How does a binder grip a β-sheet surface where oily and aromatic side chains lie among acidic and polar ones? It has to cover the nonpolar patches without leaving buried polar groups short of partners. Here the target is a lipocalin-like domain-containing protein from Gemmatimonadota, and the binder is a nanobody.

Target sequence: MRRLAMFALVSTLAACSMDSTGPNGSVAGTYTLQRINGQTLPYTFSSGLRLTSDELTLMSDGTYQDVSRYSDGTSFVDDGDYSEYNGAITFYSSTGETIQGSVSGNVLTQVLNNYTQVFQRN

Starting nanobody: QVQLVESGGGSVQAGGSLRLSCAASGVISRILVHGWFRQAPGKQREFVAAIFVRHGVTYYADSVKGRFTITRDNAKNTMYLQMDSLKPEDTAVYYCNAFVYIFLGGVYDYWGQGTQVTVSS

Predicted starting complex, target first:
């Protein structure tokens, strides 16, 4: 049955995300989290928890994958769909959350719960 | 969403003990850190103790090291603060807190309503 067939391509993790020629090609790529509230990583939250890395991959087919890593060895993998229009980006997570951000050139900015996160495309 | 419910507060004499509990419910699989903070009248809220859920590593404020112990019961999704050798300066409202993964490395901190601890000299 072919309903809303936004099939994720069967591709290796890294190689296909570098192409900027698909429907969302102008923003596709791998983005590395650089700063939270102006501070470089690792970022220490008030609890002592430290975010050590976050890598966001935007595929040209309109899907994303994100990997977050913390100092205690915990990691989360999140994936889903995204849309982009004139630098406004919306993420639709597989758990049903909808999150807004912006992209200008190689910089993706996202604000969540008073944390401003600045990503840089590699 | 995570909800946190504290219990176990009360009044004790100096040198006594209390055990605080914090029951967590909701999206508890995304909790990264449980913690306790306290606020005495006229003071800012201050860190007391934290436990990292995955590894069980704990941290304590210098003022409570050796007297307070934070533990977690994974089966009950409940965190505890055992408070021994209590002093009048430990008098405060104690707040349970949790740092929860939300999105793209981001976290949200959830707070309980607080429980009063009063230590009489």
């Amino acid at each position: 049955m072919r309903r809303l067939a936004m099939f994720a391509l069967v591709s290796t993790l890294a190689a296909c995300s570098m192409d900027s020629t698909g429907p969302n090609g102008s923003v596709a790529g791998t983005y590395t989290l650089q700063r939270i509230n102006g501070q470089t990583l690792p970022y220490t939250f008030s609890s002592g928890l430290r975010l050590t890395s976050d890598e966001l991959t935007l595929m040209s087919d309109g899907t994303y994958q994100d990997v977050s890593r913390y100092s205690d060895g915990t990691s989360f993998v999140d994936d889903g769909d995204y849309s982009e229009y004139n630098g406004a980006i919306t993420f639709y997570s597989s758990t049903g959350e909808t999150i807004q951000g912006s992209v200008s050139g190689n910089v993706l900015t996202q604000v969540l719960n008073n944390y401003t996160q600045v990503f840089q495309r590699n | 969403q995570v909800q946190l419910v504290e219990s176990g507060g009360g009044s004790v004499q100096a040198g006594g003990s209390l055990r605080l509990s914090c029951a967590a419910s909701g999206v508890i699989s995304r909790i990264l850190v449980h913690g306790w903070f306290r606020q005495a009248p006229g003071k800012q809220r201050e860190f007391v103790a934290a436990i990292f859920v995955r590894h069980g590593v704990t941290y304590y404020a210098d003022s409570v090291k050796g007297r307070f112990t934070i533990t977690r019961d994974n089966a009950k999704n409940t965190m505890y603060l055992q408070m021994d050798s209590l002093k009048p300066e430990d008098t405060a409202v104690y707040y349970c807190n949790a740092f929860v993964y939300i999105f793209l490395g981001g976290v949200y901190d959830y707070w309980g309503q607080g429980t009063q601890v009063t230590v009489s000299s």

All structures and outcomes in this ranked series come from computation, with nothing measured by experiment. Numbering runs sequentially along each chain, without an antibody scheme. Each step makes swaps in the best design so far, in the nanobody's binding loops, CDR1 to CDR3.

## Step 1: Two aromatic positions

Problem: What happens when CDR3 takes F99->W and Y101->L?

Solution: The pair is predicted to impair binding severely. Binder F99 rests on target F45, S46 and S47, and binder Y101 on target Y70 and F76. The variant has no reliable placement, so crowding by tryptophan and loss of the tyrosine ring are both possible causes.

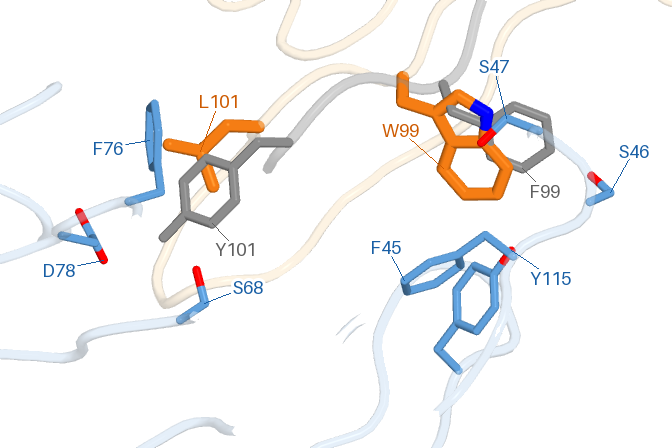
F99->W and Y101->L near target F45 and F76, with old side chains gray, new ones orange and target residues blue. Throughout, dashed lines are the polar contacts of just the one model drawn; some don't hold up in repeat predictions, and the text doesn't count them.

## Step 2: Farther along CDR3

Problem: How do V107->F and Y108->N fare?

Solution: The variant ranks lower. Binder V107 touches target F45 and Y70 and makes a backbone hydrogen bond to target N113, which binder Y108 also contacts. The new arrangement is uncertain, but phenylalanine may be too bulky for the valine's space.

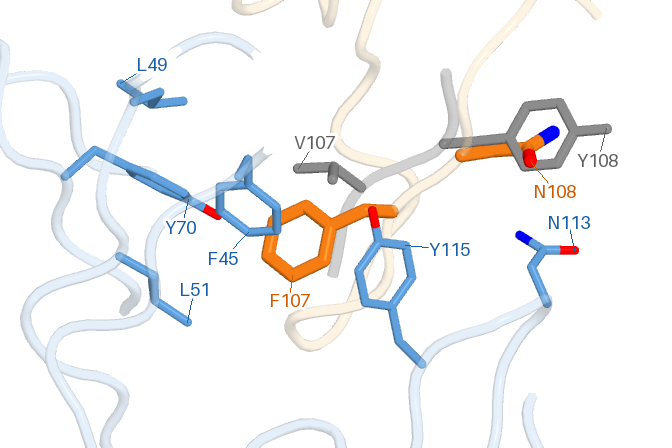
V107->F and Y108->N beside target F45, Y70 and N113.

## Step 3: Moving a ring

Problem: What if CDR3 loses one ring with F99->L and gains another with G106->F?

Solution: This is predicted to improve binding, and both swaps carry forward. Binder L99 keeps only the contact with target F45. Where glycine scarcely reached the target, binder F106 lies against target I99, Q110, V111, L112, Y115 and Q117. Binder R30 also gains a salt bridge to target D78, and binder Y101 hydrogen-bonds to target S68 and D78, though some neighboring contacts lapse. Covering the largely nonpolar patch plausibly helps, but neither swap is tested alone.

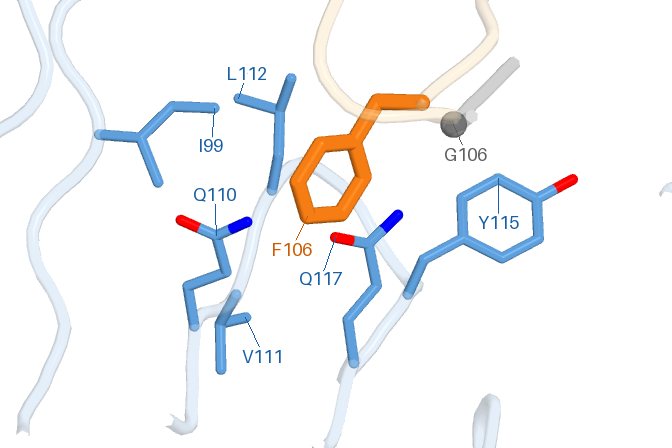
G106->F among target I99, L112, Y115 and Q117.

## Step 4: A shorter hydroxyl

Problem: With Y101->T in CDR3, can one hydroxyl-bearing residue replace another?

Solution: The design is far less likely to bind, by the model. Threonine hydrogen-bonds to target Y70 and still touches F76, but loses target S68 and D78. Tyrosine's reach and broad ring appear to matter more than simply having a hydroxyl.

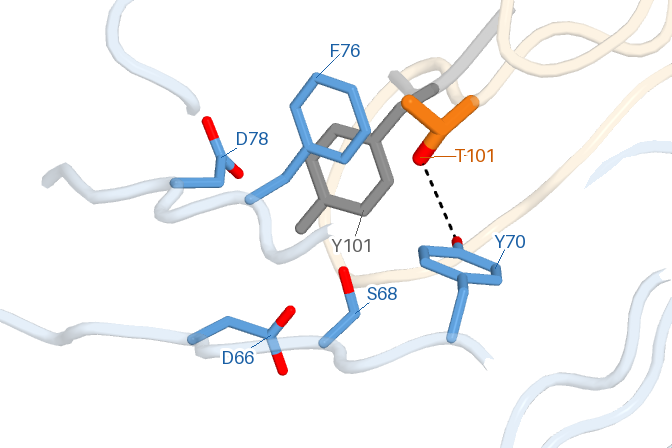
Y101->T near target S68, Y70, F76 and D78.

## Step 5: Shifting a branch

Problem: Does the site distinguish between isomers when CDR1 takes L32->I?

Solution: The ranking is essentially unchanged, and leucine stays. Isoleucine retains target L49, Y70 and F76 while losing T74, which suggests that either aliphatic shape can cover this patch.

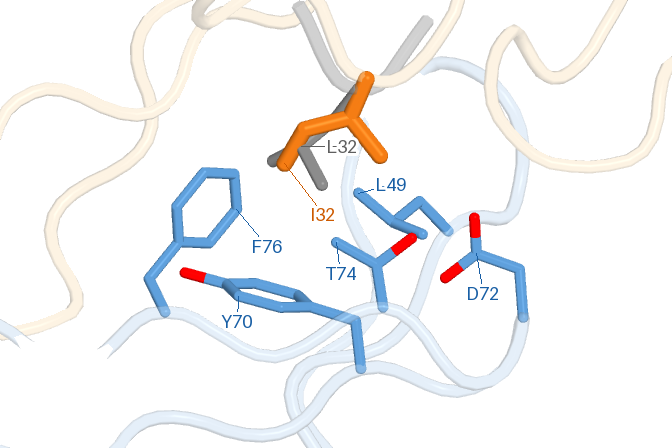
L32->I beside target L49, Y70, T74 and F76.

## Step 6: A charge and a hydroxyl

Problem: What follows from R30->H in CDR1 with Y101->F in CDR3?

Solution: The combination is computed to be unfavorable. Histidine touches target F76 but lacks arginine's salt bridge to target D78. Phenylalanine keeps target Y70 and F76 but cannot hydrogen-bond to S68 or D78. The lost polar links may explain the drop, though each swap's share is unknown.

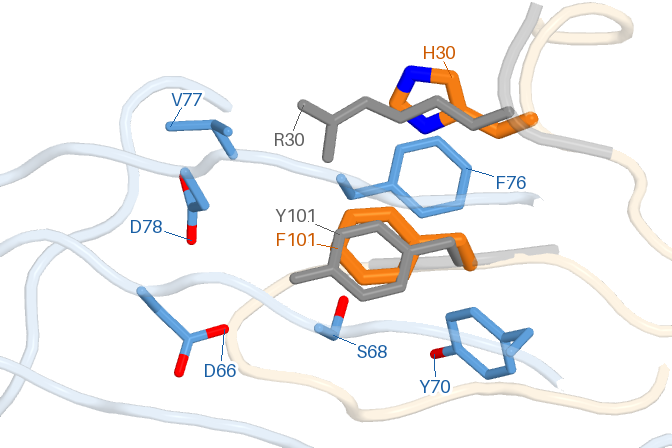
R30->H and Y101->F around target S68, F76 and D78.

## Step 7: Replacing two tyrosines

Problem: How does the design respond to Y59->A in CDR2 and Y101->K in CDR3?

Solution: These swaps are predicted to diminish binding. Binder Y59 has no lasting contact here, and alanine only grazes target S47. Lysine lies along target Y70 and F76 and forms a salt bridge with D78, but loses S68. That charge pairing apparently cannot make up for what the swaps remove.

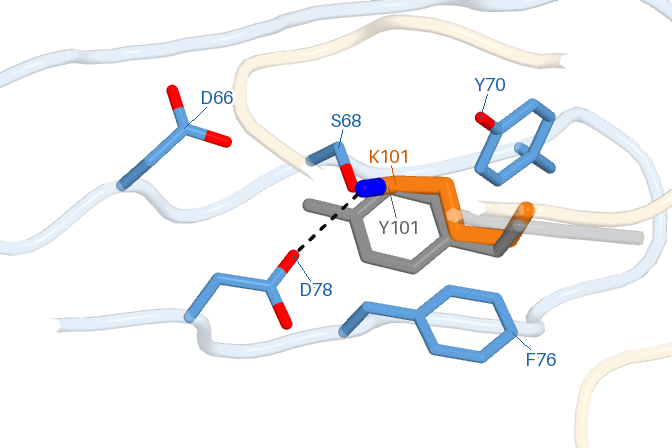
Y101->K near target Y70, F76 and D78.

## Step 8: An indole and two amides

Problem: What comes of L32->W in CDR1 with I102->N and L104->Q in CDR3?

Solution: The variant ranks far lower, and the model cannot settle on a complex. Binder I102 only brushes target E97, but binder L104 nestles among target L56, Y64, D66 and F91. An amide may suit that mostly hydrophobic pocket poorly, and tryptophan may crowd target Y70 and F76.

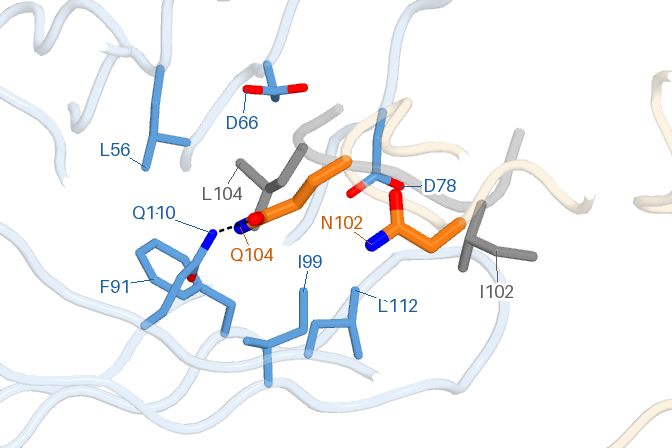
I102->N and L104->Q near target L56, D66, F91 and I99.

## Step 9: Aliphatic side chains

Problem: Suppose CDR3 takes Y101->A, L104->I and G105->L. What then?

Solution: Predicted binding is greatly impaired, leaving no dependable pose. Alanine removes the ring that meets target Y70 and F76, and isoleucine reshapes the side chain facing target L56. Leucine adds bulk where the binder's backbone hydrogen-bonds to target D54 and S68. Any of these could contribute.

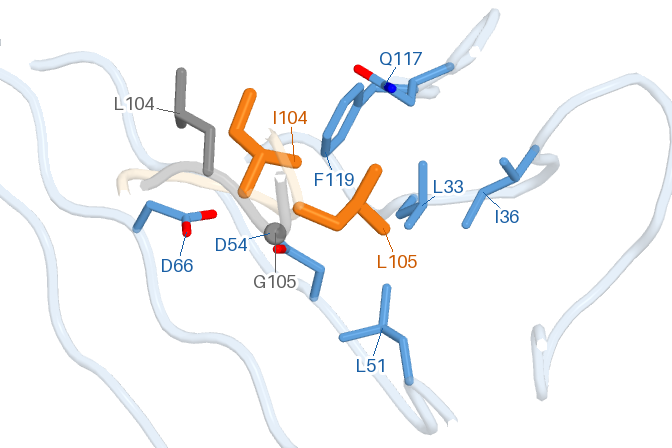
L104->I and G105->L near target D54, D66 and Q117.

## Step 10: Recasting CDR1

Problem: Where do S29->N, R30->F and L32->Q leave the design?

Solution: By the model, it is much less likely to bind, and its position is unresolved. Binder S29 has no regular partner. The likelier costs are losing arginine's salt bridge to target D78 and putting polar glutamine against target L49, Y70 and F76.

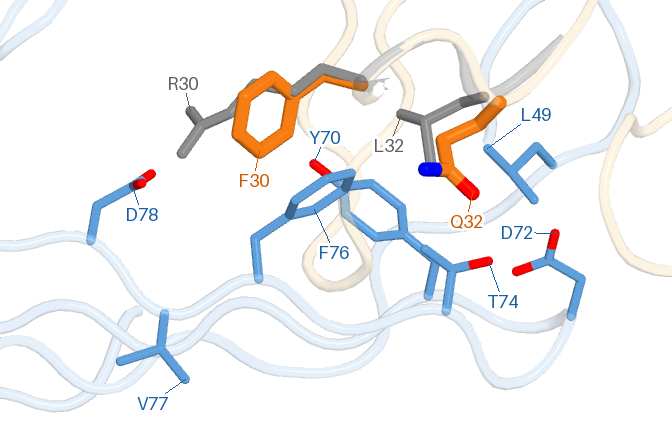
R30->F and L32->Q, laid onto the earlier design's pose, near target L49, F76 and D78.

## Step 11: Adding an acid

Problem: What does G105->E do in CDR3?

Solution: It is computed to be strongly unfavorable. Glycine's backbone hydrogen-bonds to target D54 and S68, while the variant yields no trustworthy structure. Lack of room is a plausible cause, perhaps compounded by repulsion from target D54 and D66.

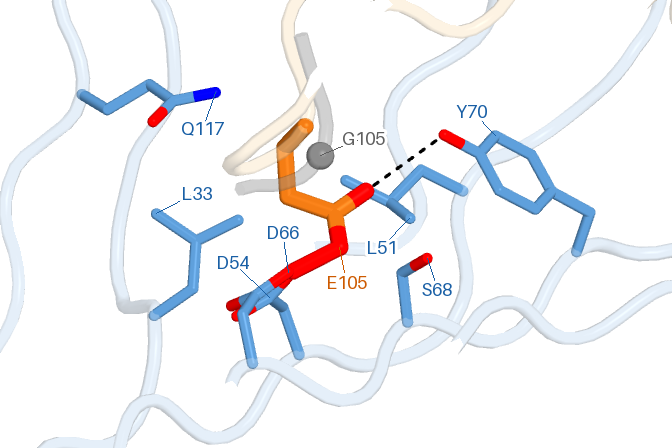
G105->E beside target D54, D66 and S68.

## Step 12: The middle of CDR3

Problem: How do F103->N, L104->T and G105->F work together?

Solution: They are predicted to diminish binding sharply. Beforehand, binder F103 covers target S93, E97 and I99, and binder L104 occupies the pocket by target F91. With no credible new pose, lost hydrophobic contact and crowding at binder position 105 remain inferences.

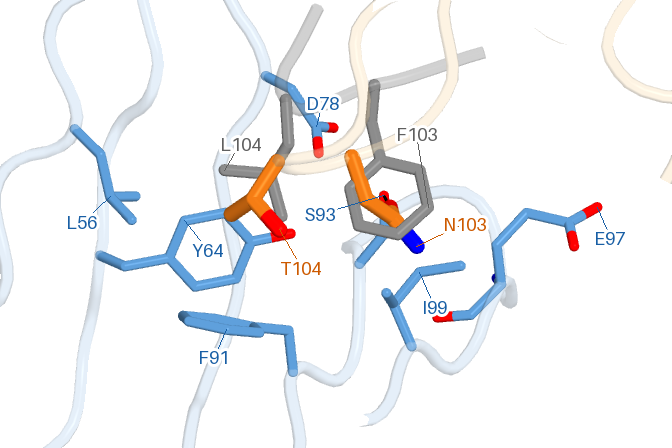
F103->N and L104->T near target L56, F91, E97 and I99.

## Step 13: From ring to hydroxyl

Problem: What is the effect of F52->T in CDR2?

Solution: This swap is predicted to boost binding greatly, and it joins the best design so far. Phenylalanine leans on target L49 and D72, whereas threonine both touches D72 and hydrogen-bonds to it. Binder H55, V57 and Y59 gain contacts with target G73, D72 and G48, respectively, while binder R54 loses target G73 and T74. A small hydrogen-bond donor probably suits the aspartate better and lets the loop settle closer.

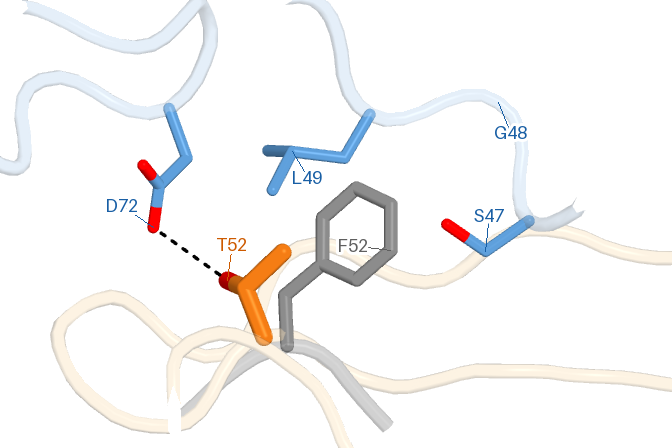
F52->T beside target G48, L49 and D72.

## Step 14: From ring to branch

Problem: Does F103->I in CDR3 shift the ranking?

Solution: The variant ranks about level and is not kept. Both side chains meet target E97, T98 and I99, with isoleucine trading target L112 for S93. An aromatic ring seems dispensable here.

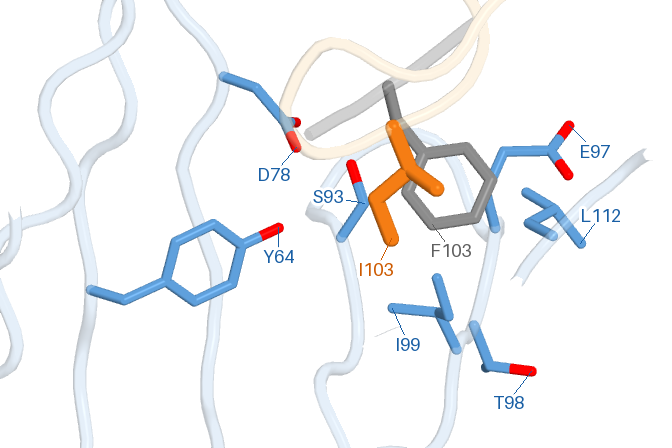
F103->I near target S93, E97, I99 and L112.

## Step 15: Changes in two loops

Problem: What about R30->G and H34->M in CDR1, with F103->A in CDR3?

Solution: The set is computed to be favorable and is kept. Binder R30, by now resting on target F76 without its salt bridge, gives way to a glycine that hardly reaches it. Neither residue at binder position 34 makes steady contact. Alanine keeps only target E97, while binder I102 gains that same partner and binder L104 gains target L56 and I99. Binder L32 loses target L49 and T74. A smaller neighbor may let L104 seat better, but no single swap can claim the gain.

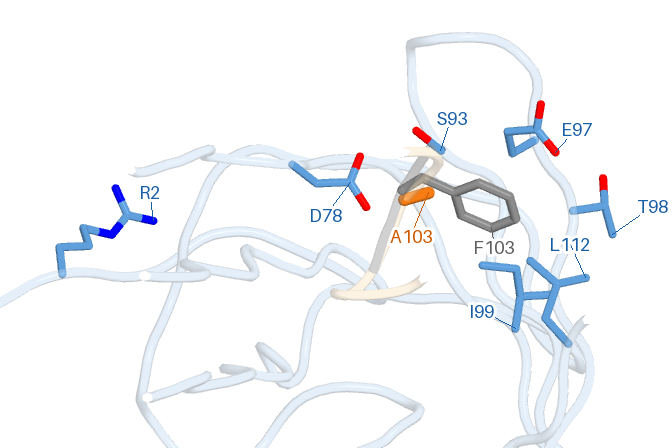
F103->A near target E97, T98, I99 and L112.

## Step 16: Adding a base

Problem: How does G105->R fare in CDR3?

Solution: It ranks far lower. Arginine forms a salt bridge with target D66, hydrogen-bonds to Q110 and Q117, and touches D54 and F119. However, glycine's backbone bond to target D66 disappears, binder L104 loses target L56 and Q117, and binder Y101 loses target D78. Since both charges fare badly here, size or backbone shape is the likelier issue.

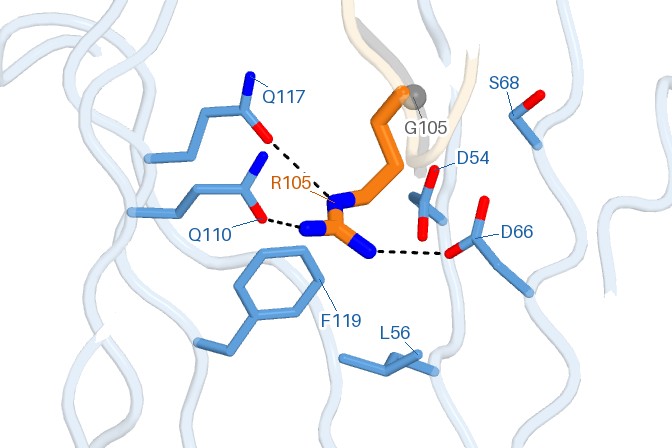
G105->R among target D54, D66, Q110 and Q117.

## What the target wants

The best design overall comes from step 15 and carries R30->G, H34->M, F52->T, F99->L, F103->A and G106->F. It ranks far above the start, with a confidently predicted interface.

Final nanobody: QVQLVESGGGSVQAGGSLRLSCAASGVISGILVMGWFRQAPGKQREFVAAITVRHGVTYYADSVKGRFTITRDNAKNTMYLQMDSLKPEDTAVYYCNALVYIALGFVYDYWGQGTQVTVSS

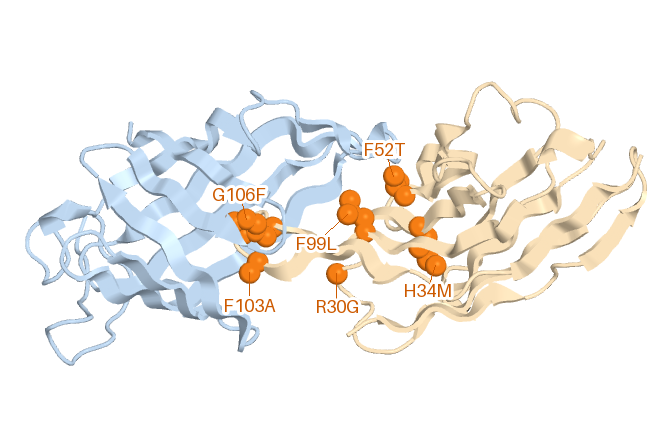
The whole final complex, with the target pale blue, the binder pale orange and side chains that differ from the start as orange spheres.

The predictions favor an interface carried largely by CDR3. They prefer tyrosine at binder position 101, against target F76 and D78, and glycine at 105, whose backbone bonds to the target's acidic patch. Combined swaps also support leucine at binder 104 by target L56 and F91, phenylalanine at binder 106 by target L112 and Y115, and keeping binder V107 and Y108 by target N113.

Outside CDR3, the predictions favor small, hydrogen-bonding threonine at binder 52, facing target D72, and accept leucine or isoleucine at binder 32. Binder position 103 can be small. The changes to avoid are shortening Y101, putting a bulky side chain of either charge at 105 and, less certainly, making 32 or 104 polar.